Shaping a minibinder against a bacterial cytoplasmic protein

The starting design is a helical minibinder of 91 residues that lays its fourth helix across a cytoplasmic protein from Gammaproteobacteria. Nothing here is measured in a lab: structures and outcomes alike are computer predictions.

Target sequence: MNQQELLEAINQTMPFGKYKGRKLLDLPEPYLVWFHRQGFPDSKLGRQLALMYEVKLNGLEGMLRQGLKD

Starting binder: SDKKMLKVLKKAAKIAEEKASPEDKKAFKPFFKAVKKFEKGEITAIEALKALRKAVKKAPHGEAVLGMMEIKAAEDGGVNLDKQLEEAENQ

Here is the predicted structure of the unmutated complex.
Amino acid sequence: MNQQELLEAINQTMPFGKYKGRKLLDLPEPYLVWFHRQGFPDSKLGRQLALMYEVKLNGLEGMLRQGLKD
Amino acid sequence: SDKKMLKVLKKAAKIAEEKASPEDKKAFKPFFKAVKKFEKGEITAIEALKALRKAVKKAPHGEAVLGMMEIKAAEDGGVNLDKQLEEAENQ
Repeated sequence: MNQQELLEAINQTMPFGKYKGRKLLDLPEPYLVWFHRQGFPDSKLGRQLALMYEVKLNGLEGMLRQGLKD
Repeated sequence: SDKKMLKVLKKAAKIAEEKASPEDKKAFKPFFKAVKKFEKGEITAIEALKALRKAVKKAPHGEAVLGMMEIKAAEDGGVNLDKQLEEAENQ
């Protein structure tokens, strides 16, 4: 995974549903966990959700957000 | 069209039947029946969409299940299922 793909995923918003317009990193953990258990969709958005799942569940969210401000 | 909408709703039902937990799936059973009735011409697409919304509200993880349905509808079929649900609620 290159840095550009990570930046794209961080800036991606949910395009529909209850969380429409919310950054993927701001989606509720249980929502992302559900996708992880069932398998993320085989699509660009699905891969972005998978990446944000890993960021949130490995405790990297704060470090990542601070790095982007720099 | 009803034919395009039927294809989308059948895929959505398949996602819930295959991916949802037993408790979520229980909440979606009226939606599964509604899709079959819609296919037979017994109810409208609007009525089937309303059944989907009710199932999503009842299911413990309904918004996540719906999220997967919405992603698939947009990327496989080019249908904005979120917008279709909103329009159905206003009728």

The binder's K19, H61, A64, V65 and M68 gather around the target's W34, while its E70, I71, A74 and D82 meet the target's F16. At the edges, binder E63 lies against target K18, and binder E75 hydrogen bonds to target S43.

What happens with K to L at position 72 of the binder? Binding is predicted to improve. The lysine in helix 4 has no lasting contact, whereas leucine rests on the target's P41. A nonpolar side chain against the proline ring may outweigh the accompanying loss of the E75 bond to S43. L72 is carried forward.

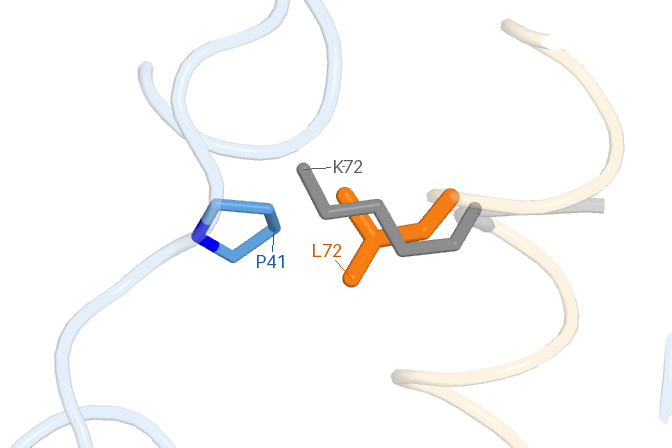
K to L at position 72 beside target P41, with the old side chain gray, the new one orange and target residues blue. The close-ups each come from a single predicted structure, whose polar contacts are dashed; the discussion ignores those that don't recur across predictions.

How about M to Q at position 68? This is a far poorer predicted binder, and M68 stays. Methionine reaches from helix 4 to the target's W34, F35 and P41, but with glutamine no reliable placement emerges. A polar amide probably suits that greasy patch badly.

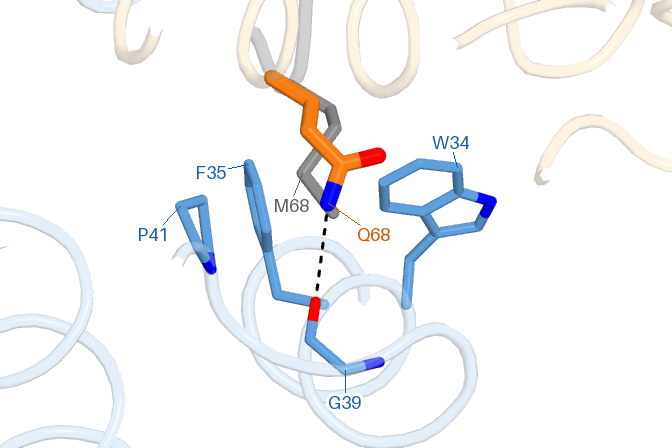
M to Q at position 68, with target W34, F35 and P41.

What does V to F at position 65 do? It is computed to be strongly unfavorable and is dropped. Valine sits against the target's W34, and phenylalanine leaves the binding mode uncertain. Its rigid ring may be too bulky beside the tryptophan.

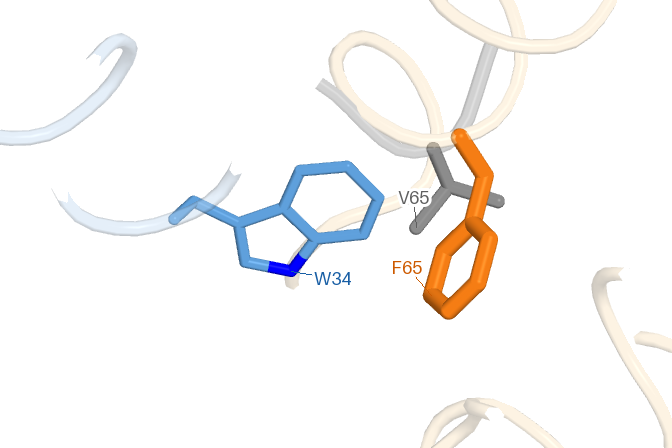
V to F at position 65, next to target W34.

And E to F at position 63? The substitution is predicted to impair binding severely, so E63 remains. Glutamate lies along the target's K18, while the variant finds no convincing fit. An acid plausibly suits a lysine neighbor better than an aromatic ring does.

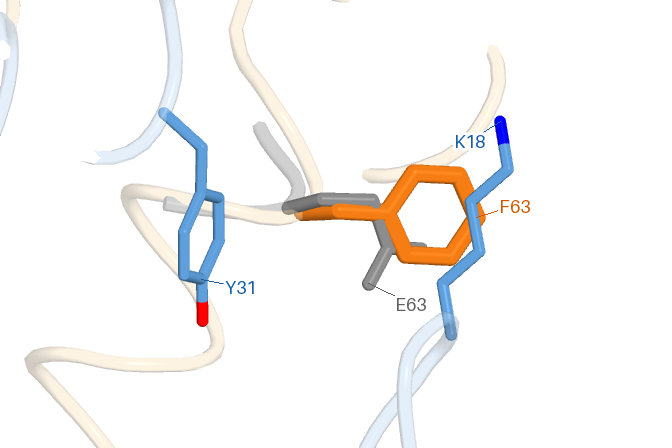
E to F at position 63, near target K18 and Y31.

What comes of combining A to Q at position 20, E to S at 63, M to F at 68 and D to S at 82? The set is predicted to be very harmful and is discarded. Beforehand, A20 grazes the target's W34, E63 meets K18, M68 covers the nonpolar patch, and D82 touches F16 and hydrogen bonds to the G17 backbone. Afterward the complex is unresolved, and no single substitution can be blamed.

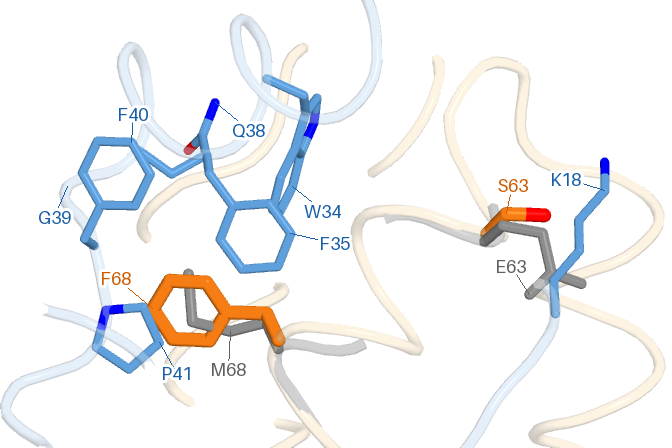
M to F at position 68 and E to S at 63, with target K18, W34, F35 and P41.

How does the binder take K to E at position 3, K to Y at 19 and V to I at 65? It becomes a better predicted binder and the best design so far. Position 3 stays clear of the target. In helix 1, tyrosine settles against the target's W34 and Q38, which lysine only brushes, and isoleucine keeps valine's contact with W34. Binder D82 gains a salt bridge to target K20, while L72 leaves P41. Fuller packing around the tryptophan may help, though the credit belongs to the group.

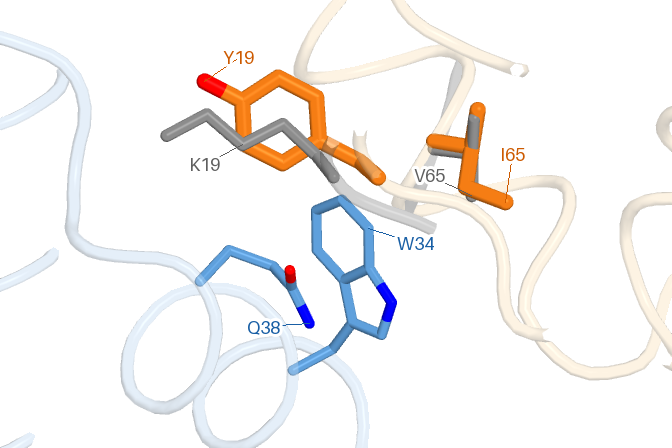
K to Y at position 19 and V to I at 65, with target W34 and Q38.

What about E to K at position 75? Predicted binding falls sharply, and the glutamate is kept. It only skims the target's D42, whereas lysine hydrogen bonds to that residue's backbone. A positive charge near an aspartate looks sensible, so the contacts do not explain this result.

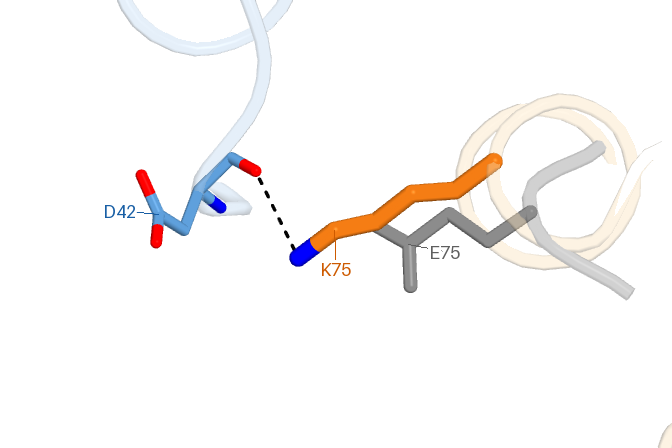
E to K at position 75, beside target D42.

Does E to N at position 70 matter? It is predicted to be harmless, with no clear gain, and is not adopted. Both side chains lean on the target's F16, suggesting that this contact needs no charge.

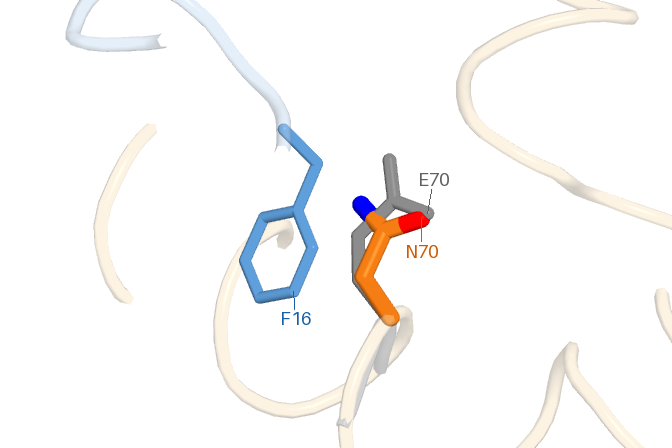
E to N at position 70, against target F16.

What follows from M to L at position 68? The result is a much poorer predicted binder, so methionine stays. Its contacts with the target's W34, F35 and P41 give way to an uncertain arrangement. Since leucine and glutamine both fare badly, the site seems to need a side chain that is nonpolar and also long and unbranched.

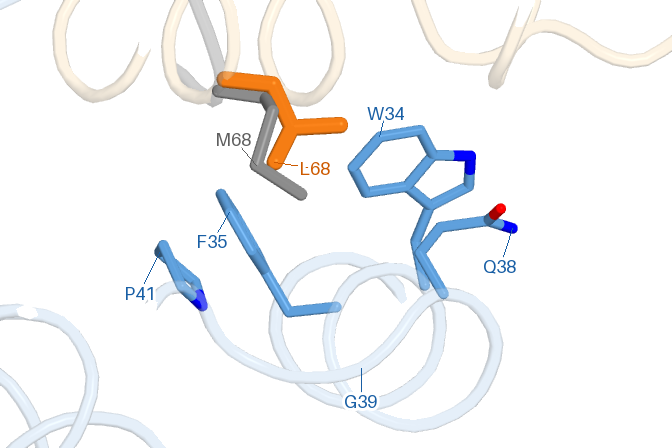
M to L at position 68, overlaid on the earlier design's pose, with target W34, F35 and P41.

What is the effect of P to E at position 60? It is computed to be favorable and is carried forward. Neither residue holds a contact with the target, so the cause is unclear. Removing proline might let this loop position the neighboring interface residues differently.

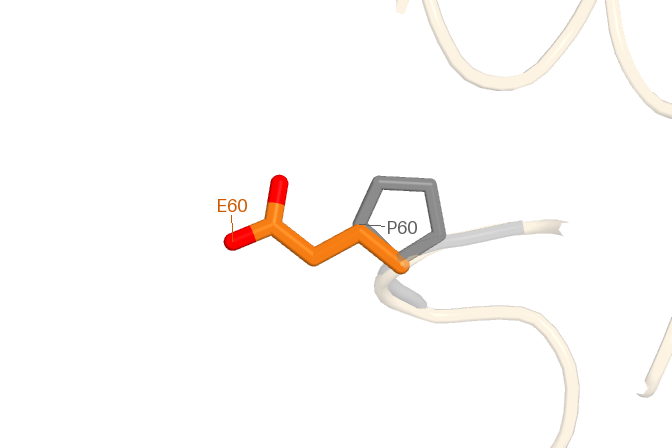
P to E at position 60, with no target residue close enough to draw.

What if Y to K at position 19, H to N at 61, E to N at 70 and E to K at 75 come together? The combination is predicted to be helpful, and all four are kept. K19 still meets the target's W34 and Q38, N61 takes over histidine's contact with W34, and N70 stays on F16. K75 now forms a salt bridge with target D42 as well as the backbone hydrogen bond. That charge pair may contribute, but the same substitution alone was strongly unfavorable in an earlier design, so its effect appears to depend on context.

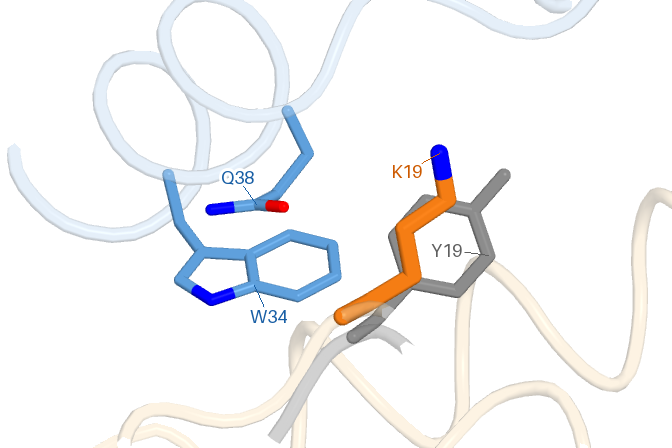
Y to K at position 19, with target W34 and Q38.

How does K to L at position 11 fare? Predicted binding is essentially unchanged, and the lysine is retained. This helix 1 position makes no stable contact with either residue, so the added nonpolar surface presumably has nothing to meet.

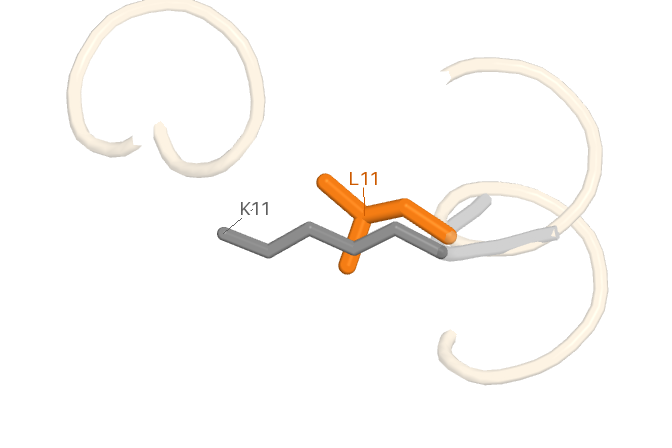
K to L at position 11, with no target residue near enough to show.

What about M to L at position 68, N to F at 70, I to R at 71 and D to A at 82? Together they are computed to be highly unfavorable and are set aside. The variant has no dependable binding mode. It alters M68, removes the D82 links to the target's G17 and K20, enlarges a neighbor of F16, and puts a charge where I71 nestles among the target's F16, F35, P41 and L45. Burying arginine is probably costly, but L68 alone could account for the drop.

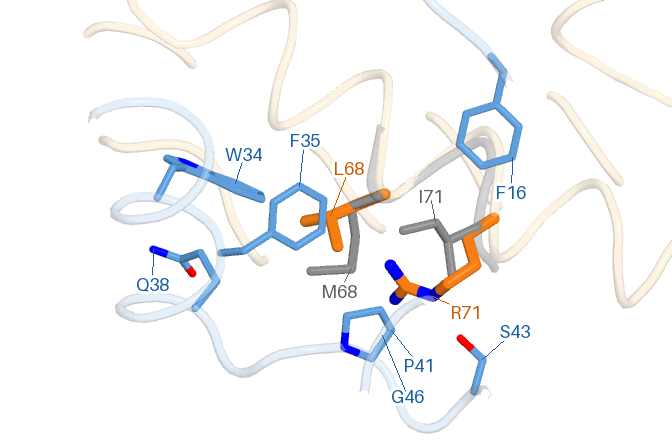
I to R at position 71 and M to L at 68, overlaid on the earlier design's pose, with target F16, W34, F35 and P41.

What results from E to L at position 63, I to T at 65, D to I at 82 and E to Q at 86? The trial is predicted to impair binding greatly, and none is kept. In the best design so far, E63 hydrogen bonds to the target's K18 backbone and touches Y31, I65 meets W34, and D82 and E86 in helix 5 pair with target K20. The variant cannot be placed with confidence. Losing these acids may matter, as may a more polar neighbor for W34, but the effects cannot be separated.

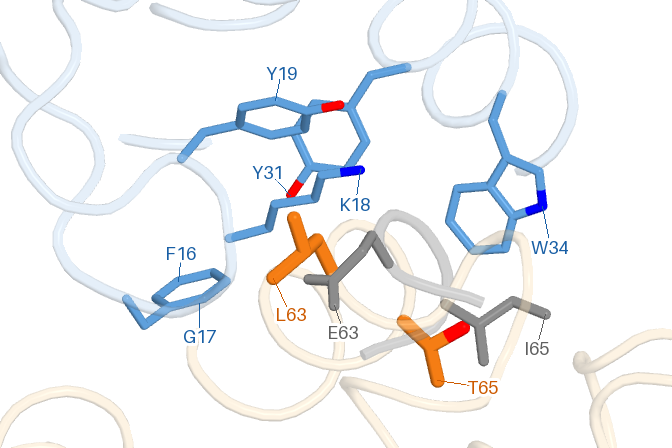
E to L at position 63 and I to T at 65, with target K18, Y31 and W34.

And I to M at position 65, A to G at 74, K to R at 75 and E to H at 86? This is a better predicted binder, and the set is adopted. M65 stays on the target's W34, position 74 makes no steady contact before or after, and R75 keeps the bond to the D42 backbone. Binder K19 gains a hydrogen bond to the target's Q38 backbone, and E63 reaches target Y19. Meanwhile M68 leaves P41, and the salt bridges to D42 and K20 disappear. Those bridges therefore seem dispensable, though no one substitution explains the gain.

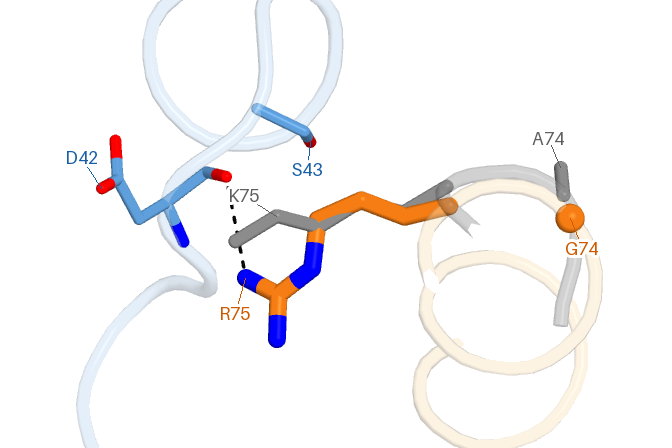
K to R at position 75 and A to G at 74, near target D42 and S43.

What does A to V at position 64 bring? It is predicted to be very harmful, and alanine stays. A64 tucks against the target's Y31 and W34, while valine yields no trustworthy complex. There is probably too little room for a branched side chain beside those rings.

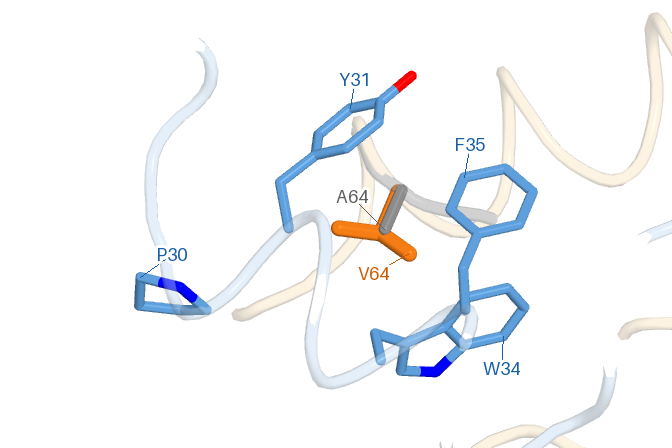
A to V at position 64, overlaid on the earlier design's pose, with target Y31 and W34.

The best design overall is the one that adds M65, G74, R75 and H86. It is a far better predicted binder than the start, with a confidently modelled interface.

Final binder: SDEKMLKVLKKAAKIAEEKASPEDKKAFKPFFKAVKKFEKGEITAIEALKALRKAVKKAENGEAMLGMMNILAGRDGGVNLDKQLHEAENQ

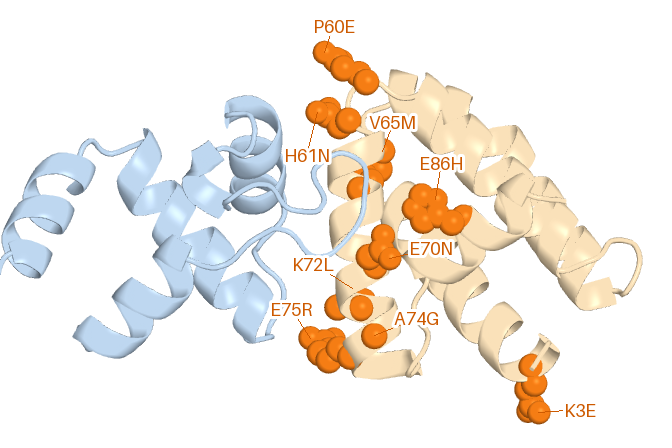
The final complex, with the target pale blue, the binder pale orange and side chains that differ from the start as orange spheres.

For this target, the predictions favor a closely fitted nonpolar core on helix 4: a small alanine at binder position 64 against the target's Y31 and W34, methionine at 68 on W34 and F35, and valine, isoleucine or methionine at 65 beside W34. I71 spans the target's F16, F35, P41 and L45, though it is never varied alone.

Around that core, the favored designs keep E63 and D82 bonded to the target's K18 and G17 backbones, and carry L72 and E60. Binder positions 19, 61 and 70 accept more than one side chain, while a positive residue at 75 appears in better designs only alongside other substitutions. The predictions argue against extra bulk at 64, phenylalanine at 63 or 65, and replacing M68, even with leucine.